The target is a predicted Rossmann fold nucleotide-binding protein involved in DNA uptake, from the bacterium Nitratiruptor tergarcus; the chain used here may be one domain of it. The binder is a minibinder of 70 residues, built from short helices.

Target sequence: MKIAITGHVNIEKANGKKLIDYRKYDEEVFEKVYEEIALMMEKVFEDLHIEKNDVVLISGMARGVDEIFALYAMNNGLPLFAAIPHKIYWHKARKESAIRYDEILEYAKKSAGFQEISKNYKNIGSSFFARNQFMVDMADIVISYMKYNSPGTMDTIKRAKEAGKYYGNVLDLITK

Starting design: MTANEIGVILYELLEGPDDWLMMAYLFYAQKQKKKGKKIDVKELKKYAKEFQPLDKSEEKALDKLEKKLK

Here is the predicted structure of the unmutated complex.
Amino acid sequence: MKIAITGHVNIEKANGKKLIDYRKYDEEVFEKVYEEIALMMEKVFEDLHIEKNDVVLISGMARGVDEIFALYAMNNGLPLFAAIPHKIYWHKARKESAIRYDEILEYAKKSAGFQEISKNYKNIGSSFFARNQFMVDMADIVISYMKYNSPGTMDTIKRAKEAGKYYGNVLDLITK
Amino acid sequence: MTANEIGVILYELLEGPDDWLMMAYLFYAQKQKKKGKKIDVKELKKYAKEFQPLDKSEEKALDKLEKKLK
Repeated sequence: MKIAITGHVNIEKANGKKLIDYRKYDEEVFEKVYEEIALMMEKVFEDLHIEKNDVVLISGMARGVDEIFALYAMNNGLPLFAAIPHKIYWHKARKESAIRYDEILEYAKKSAGFQEISKNYKNIGSSFFARNQFMVDMADIVISYMKYNSPGTMDTIKRAKEAGKYYGNVLDLITK
Repeated sequence: MTANEIGVILYELLEGPDDWLMMAYLFYAQKQKKKGKKIDVKELKKYAKEFQPLDKSEEKALDKLEKKLK
């Protein structure tokens, strides 16, 4: 089973903190988001009667939720697929890519693989929209970490709902 | 200047984790295209603020964008 996540780049803001340095996480926020993601995954495994070793996790390789989901995959030895909007996403002074991008990408390459959706970031609309759609198309289900309205997260949720693949959001999943 | 060209300029001016602002721009640009209207940075700011406040660096990037579109 293939499980994609969508969620915030700025997890600090989503959890009542200010983002001060894009190359770091607030440690309390990081630990909270990691635990909430782990609880979401435990709920999904229980509800769907899925063996932990029978999944592939899909990450968009952004800072925040995407990265933490990828780190969850790595920490648990689960196969990871990396969906990257364009070739130089992590490169040119971009603060929105995963902080441990190279390490995560190497793990994805050795497990479930990766795909660069656009060859050139000059097609901005096609790279971000196409990455979101590609993740939904590849996934069997999509879960979300959205605590406030965010256009990128809302876009992926909308696509997942249209495909009948949206499973649920963080607060709904972890409280039940 | 096309909506895509304007989007590239905005993306290059931004310094932060601003996927949200780029997505807001793309939605705004689609709305303007449907209405036959051009991109107006003051209108873009108002639209983006429906989702969340702009920080100082985002404000600066949009101000620079506005100057480039004149």

Structures and outcomes alike are computed here: the verdict on each mutant comes from predicted interface scores, not from measured affinities. Whether any of these designs really binds is unknown.

In the starting model, the binder's first helix lies near target residues 121 to 128. Its N4 side chain hydrogen-bonds to the backbone of the target's K122, V8 rests against K122, and E12 hydrogen-bonds to Y121. Y11 reaches H86, R94, Y121, I124 and F128. In the loop that follows, P17 touches the target's Y22 and E96. D19, at the start of the second helix, meets F128 but also sits near E96, which carries the same negative charge. Further along that helix, M23, L26 and F27 cover a largely nonpolar surface that includes F128, F129 and P151. From the third helix, F51 also leans on P151.

Each mutant below is built on the running best, which at the outset is the starting design.

## Mutant 1: F27S

F27 sits on the binder's second helix, where its aromatic ring touches the target's P151 and D155. The replacement puts a small, polar serine there.

The replacement is predicted to be harmless, with no real change in either direction, and the running best stays as it was. S27 makes no lasting contact with the target, and Y11 loses its contact with Y121. Perhaps the ring contributes little here because the neighboring M23 already covers P151 and D155.

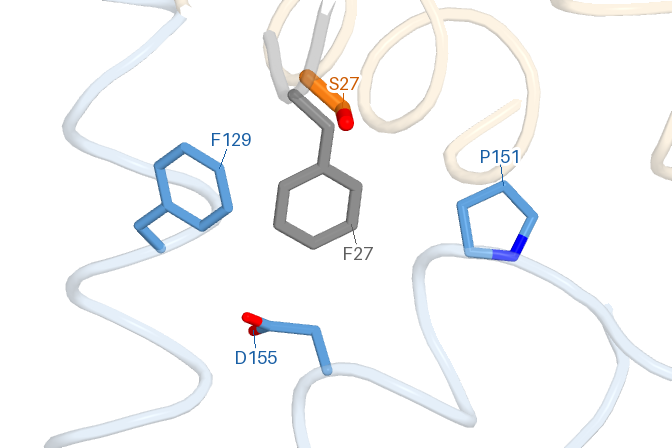
F27S, with the old side chain in gray, the new one in orange, and the target's F129, P151 and D155 in blue. Only one of the repeated predictions is pictured each time, with dashes for its possible hydrogen bonds; the description keeps to bonds found in a majority of the models.

## Mutant 2: E15D

E15 lies in the loop after the first helix, with only a slight contact to the target's K95. Aspartate keeps the negative charge on a shorter side chain.

Predicted binding is essentially unchanged, so the running best is kept. D15 makes an equally slight contact, now with Y22, while the nearby P17 gains one with R63. A likely reason for the small effect is that the charge is preserved.

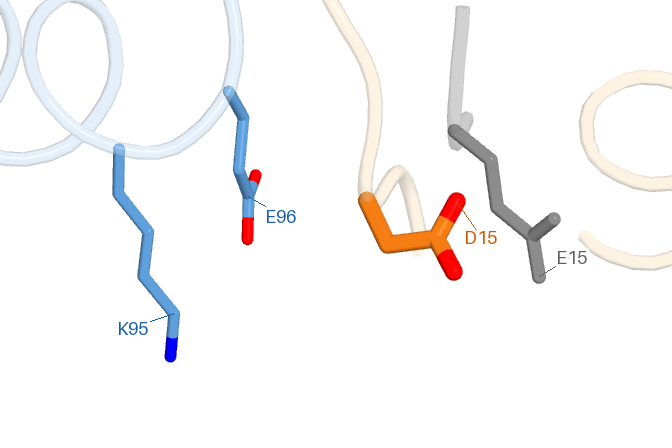
E15D in the loop, near the target's K95 and E96.

## Mutant 3: N4Y

N4, near the start of the first helix, uses its side chain to hydrogen-bond to the backbone of the target's K122. The replacement is tyrosine, which is much larger and aromatic.

Predicted binding is weaker, and N4 stays in the running best. The model no longer gives a dependable placement of the binder, so no new contacts can be read for Y4. The likeliest problem is size: a bulky ring may not fit where a small side chain did.

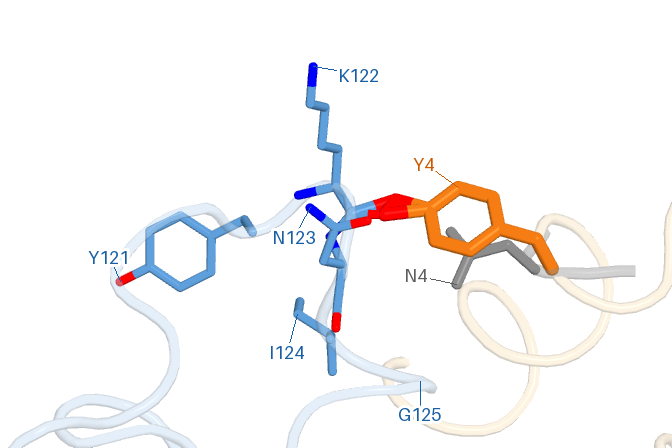
N4Y beside the target's Y121, K122, N123, I124 and G125.

## Mutant 4: E12W

E12, on the first helix, hydrogen-bonds to the target's Y121 and rests against it. Tryptophan exchanges the acid for a large aromatic side chain.

The predicted effect is neutral, and the running best does not change. W12 turns to other partners, touching W90, A93 and R94, and D19 gains a contact with V9. The broad aromatic surface may make up for the lost hydrogen bond.

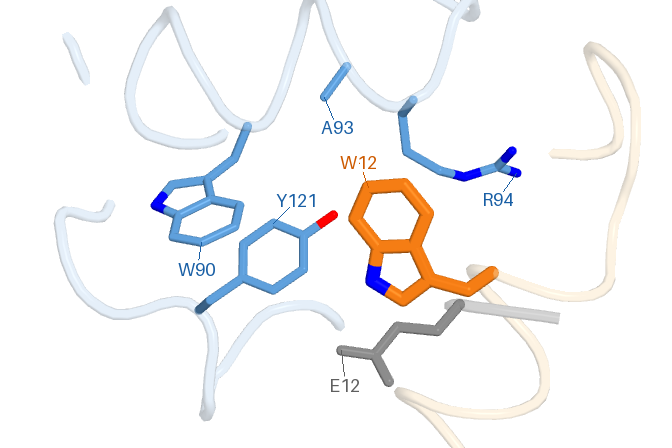
E12W, with the target's W90, A93, R94 and Y121.

## Mutant 5: V8Y with Y11H

Two replacements on the first helix are made together. V8 rests against the target's K122; Y11 touches H86, R94, Y121, I124 and F128. The first becomes a larger aromatic residue, and the second becomes histidine, a smaller and more polar ring.

Predicted affinity falls, and neither replacement is carried forward. The binder's position can't be modelled with confidence, so the new contacts are unknown. Y11 has the wider set of contacts to lose, but nothing here separates its share of the harm from that of V8.

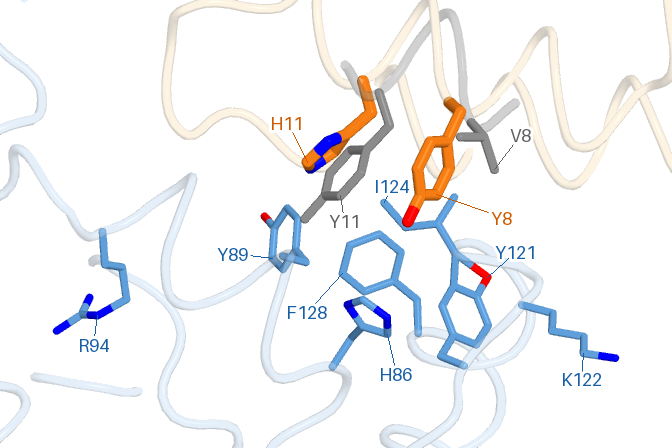
V8Y and Y11H, near the target's H86, Y89, R94, Y121, K122, I124 and F128.

## Mutant 6: F51L

F51, on the third helix, places its aromatic ring against the target's P151. Leucine is also hydrophobic, but it is smaller and has no ring.

The replacement is predicted to be harmful, and the running best keeps F51. The prediction yields no trustworthy arrangement of the two chains, so L51 can't be assigned any contacts. Aromatic rings often pair well with proline, and losing that match may be the cause.

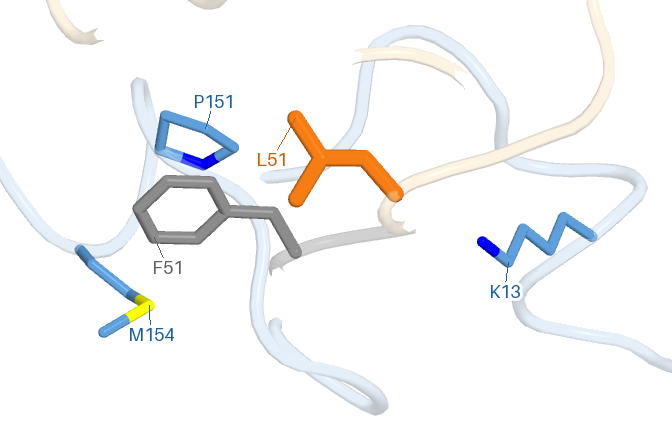
F51L, with the target's K13, P151 and M154.

## Mutant 7: W20F

W20 is on the second helix and makes only a glancing contact with the target's P151. Phenylalanine keeps the aromatic character in a smaller side chain.

Predicted binding is much stronger, and W20F enters the running best. F20 now sits firmly against P151. Around it, the backbone of G16 hydrogen-bonds to K92, P17 meets Y89, and D19 meets A62. The smaller ring probably fits this spot better, allowing the neighboring loop to come closer.

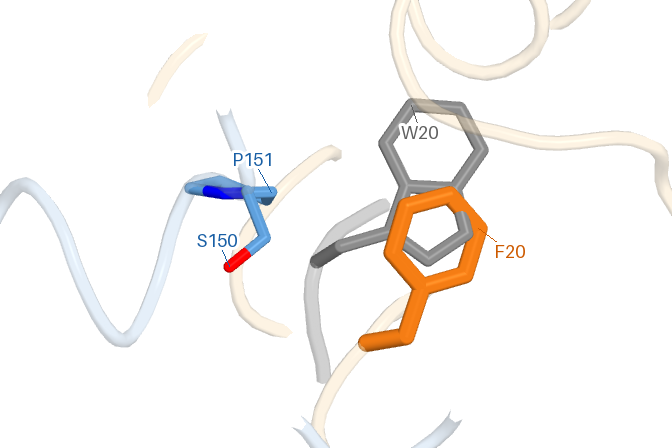
W20F, with the target's S150 and P151.

## Mutant 8: F27I with D55T

In the running best, F27 touches the target's F129, P151 and D155. D55, in a loop beyond the third helix, only grazes Y22. The replacements are isoleucine, which is hydrophobic but not aromatic, and threonine, which is uncharged and carries a methyl group.

The predicted effect is positive, and both replacements are carried forward. I27 keeps F129 and P151 but gives up D155. T55 settles against Y22, and E58 gains both a contact and a hydrogen bond there, while the hydrogen bond from G16's backbone to K92 disappears. The new contacts gather around Y22, which may favor D55T, but the two replacements are never tested apart.

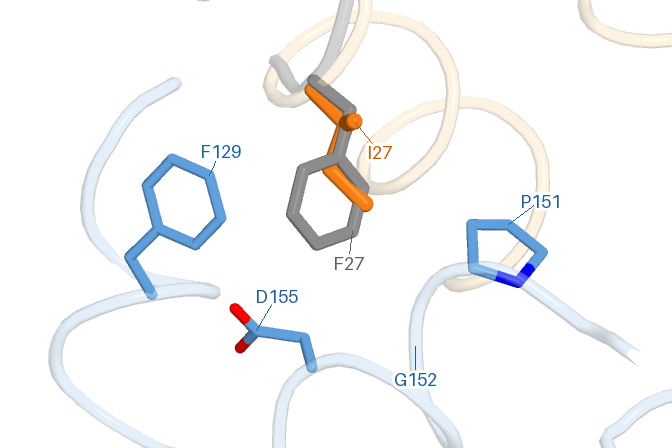
F27I, half of the F27I and D55T pair, with the target's F129, P151, G152 and D155.

## Mutant 9: P17W

P17, in the loop before the second helix, now touches the target's Y89, K92, A93 and E96. Tryptophan is far larger and lacks proline's rigid ring.

Predicted affinity falls sharply, so P17 remains in the running best. W17 finds no lasting contact of its own. The hydrogen bonds that the backbones of Y11 and L14 make to K92 are lost too, along with Y11's other contact there. The tryptophan is probably too bulky for this closely fitted loop.

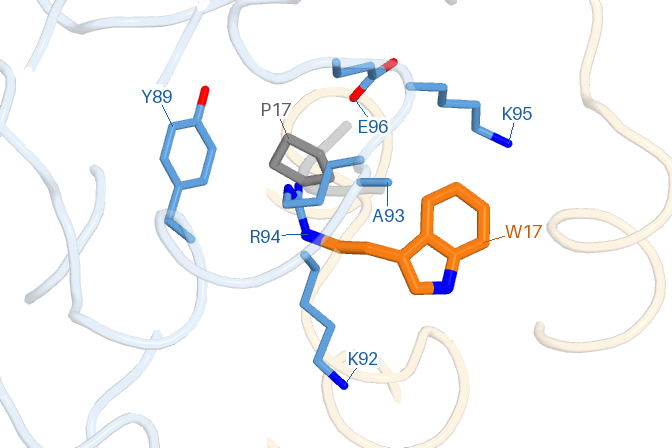
P17W, with the target's Y89, K92, A93, R94, K95 and E96.

## Mutant 10: F51L with Q52M

F51L returns, this time with a neighbor. In the running best, F51 touches the target's N149, S150 and P151, and its backbone hydrogen-bonds to K13. Q52 rests against N10 and hydrogen-bonds to Y148. Methionine would replace that polar side chain with a hydrophobic one.

Predicted binding is much weaker, and neither replacement is kept. The modelled complex is too uncertain to show what L51 or M52 touches. F51L was also predicted to be harmful alone, on the starting design, so it plausibly contributes here. Q52M is never isolated, though methionine can't replace glutamine's side-chain hydrogen bond.

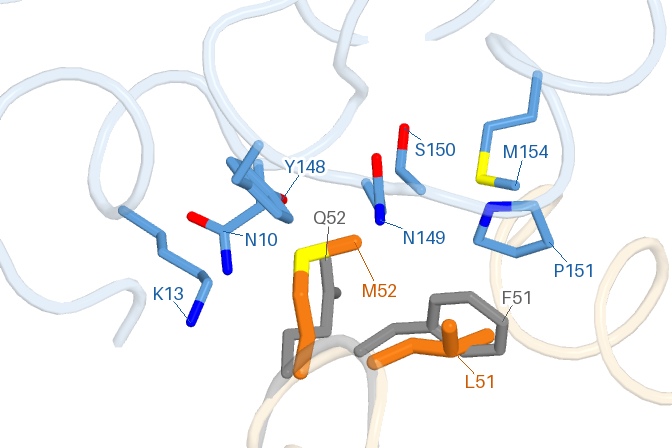
F51L and Q52M, laid onto the earlier design's pose, with the target's N10, K13, Y148, N149, S150, P151 and M154.

## Mutant 11: Q30M

Q30, toward the end of the second helix, touches the target's F129. Methionine is similar in length but hydrophobic.

The replacement is predicted to be harmless, without being an improvement, and Q30 stays. M30 touches the same F129, and the backbone of G16 gains hydrogen bonds to K92 and E96. The similar length of the two side chains may explain why so little changes.

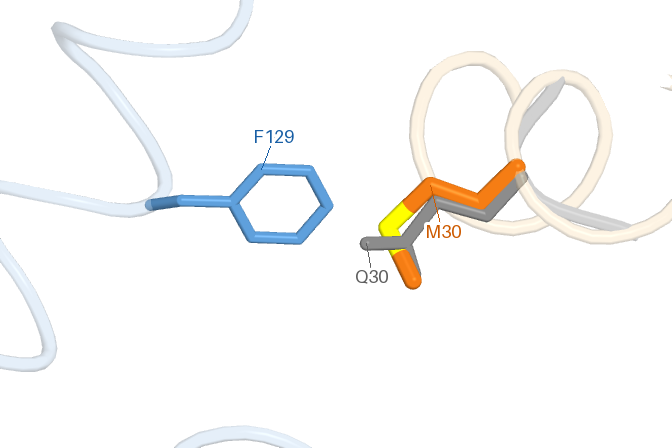
Q30M, facing the target's F129.

## Mutant 12: N4E

Position 4 is tested again. In the running best, N4 makes only light contact with the target's K122 and N123. Glutamate is a little longer and negatively charged.

Predicted affinity neither rises nor falls appreciably, and the running best is unchanged. E4 makes the same light contacts, with no salt bridge to K122. Unlike the tyrosine tried here before, glutamate is modest in size, which may be why it is tolerated.

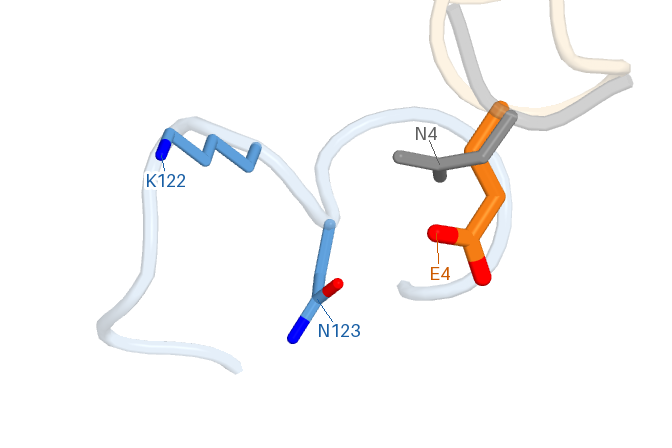
N4E, near the target's K122 and N123.

## Mutant 13: A24F

A24 is a small residue on the second helix that just brushes the target's P151. Phenylalanine adds a large aromatic ring.

The predicted effect is strongly negative, and A24 is retained. F24 does gain a firm contact with P151, but the surroundings suffer: M23 loses P151, F51 loses S150, and E58 loses its hydrogen bond to Y22. The added bulk probably displaces neighbors that were already well placed.

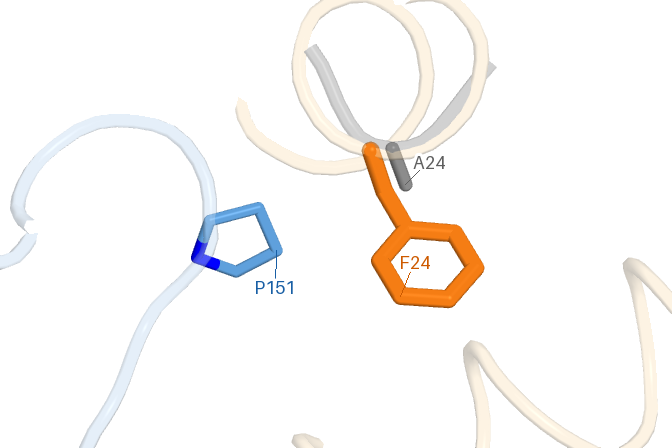
A24F, against the target's P151.

## Mutant 14: E58L

E58, on the fourth helix, both touches the target's Y22 and hydrogen-bonds to it. Leucine has a hydrophobic side chain that can't form that bond.

Predicted binding is far weaker, and the running best keeps E58. L58 still touches Y22, so contact alone does not seem to be enough. The lost hydrogen bond is the likely reason.

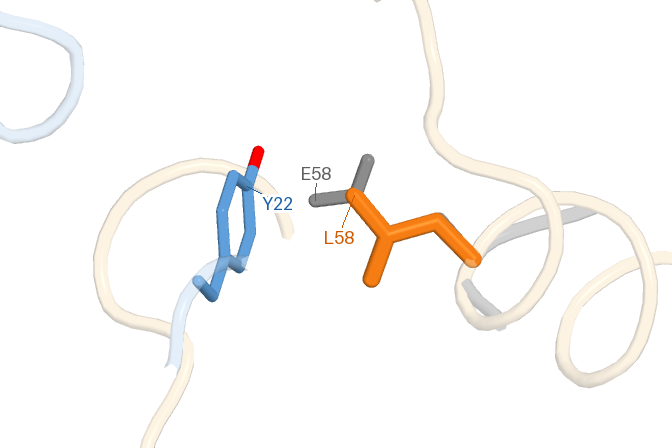
E58L, beside the target's Y22.

## Mutant 15: E15M

E15 has only faint contacts in the running best, with the target's K92 and E96. Methionine removes its negative charge.

The replacement is predicted to be very harmful, and E15 stays. M15 holds no lasting contact. Y11 gains Y89, but P17 loses K92, T55 loses Y22, and E58 loses its hydrogen bond to Y22. The missing charge may matter, since aspartate, which keeps it, was harmless on the starting design; the faint contacts at position 15 do not themselves explain so large a drop.

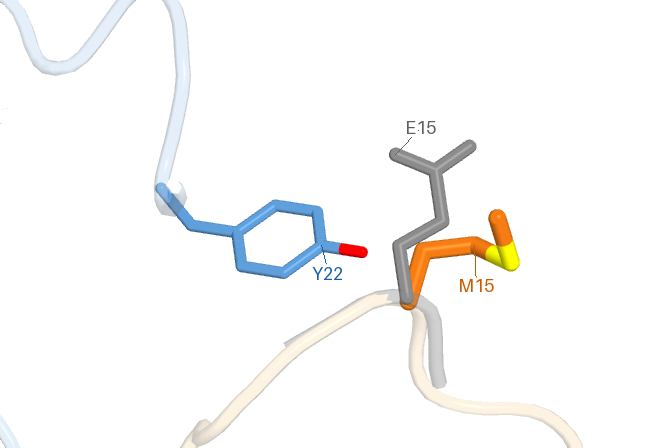
E15M, with the old binder laid onto the new pose, near the target's Y22.

## Mutant 16: D19E

D19 opens the second helix. In the running best, it touches the target's A62, Y89 and F128, hydrogen-bonds to Y89, and forms a salt bridge with R131. Glutamate carries the same charge on a longer side chain.

Predicted binding is stronger, and D19E joins the running best. E19 keeps A62, F128 and the salt bridge but loses Y89. Elsewhere, N4 touches N123 and hydrogen-bonds to the backbone of I124, and Y11 regains Y121, while Y11 and P17 lose contacts with K92 and P17 also loses Y89. Position 19's own contacts do not explain the gain; the closer fit of the first helix may.

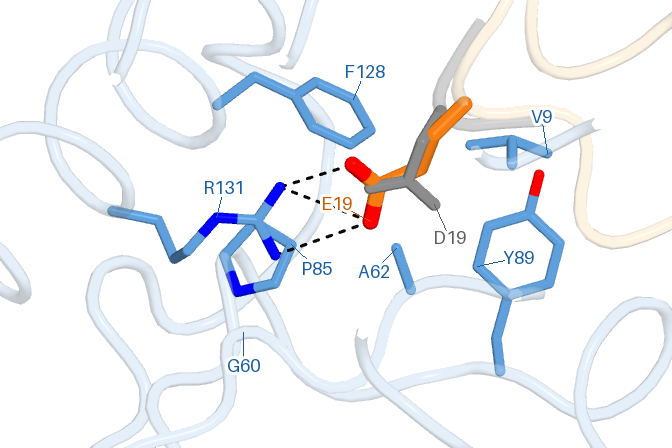
D19E, with the target's V9, G60, A62, P85, Y89, F128 and R131.

## The best design

The best design overall is the one reached with D19E. It differs from the start by D19E, W20F, F27I and D55T, and its predicted binding is far stronger.

Final design: MTANEIGVILYELLEGPDEFLMMAYLIYAQKQKKKGKKIDVKELKKYAKEFQPLTKSEEKALDKLEKKLK

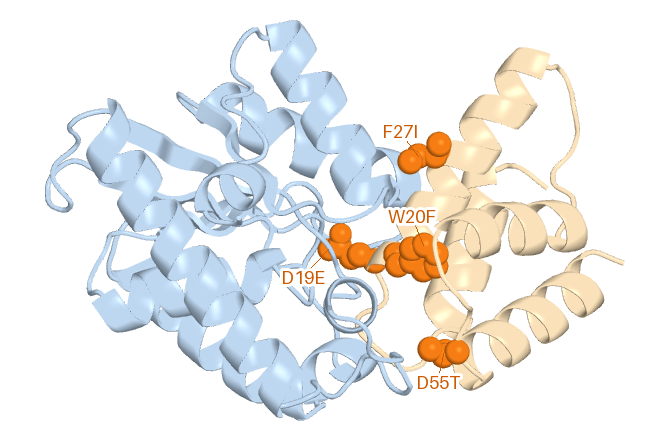
The whole final complex, with the target in pale blue, the binder in pale orange, and the side chains that differ from the start as orange spheres.

## What this target wants from a binder

The predictions favor a second helix that offers hydrophobic side chains of the right size to the target's F128, F129 and P151. Phenylalanine suits position 20 better than tryptophan. M23 and L26 cover much of this surface, though neither is tested. Position 27 is more forgiving: serine was harmless on the starting design, and isoleucine came in with an improvement it shares with D55T. Position 24 should stay small, and position 30 accepts glutamine or methionine.

Phenylalanine is favored at position 51, where leucine looks harmful both alone and alongside Q52M. Q52 hydrogen-bonds to N10, Y22 and Y148 in the final model, so a polar side chain is sensible there, though its own importance is unproven.

Around the target's Y22, position 58 needs glutamate's hydrogen bond as well as its contact. Threonine at 55 fits nearby, with the same shared credit.

Acids suit positions 19 and 15. At 19, glutamate is preferred to aspartate, and both can pair with R131. At 15, aspartate is tolerated but methionine is not.

On the first helix, position 4 accepts asparagine or glutamate but not tyrosine, and position 12 accepts glutamate or tryptophan, at least on the starting design. V8 and Y11 are best left alone, since changing both together is harmful and the cause is unresolved. In the loop, proline should stay at position 17.

What to avoid, then, is bulk where the fit is already close, as at positions 4, 17 and 24, and the loss of a polar or charged group that the interface seems to use, as at 58 and perhaps 15. A new contact is not enough if its neighbors lose theirs.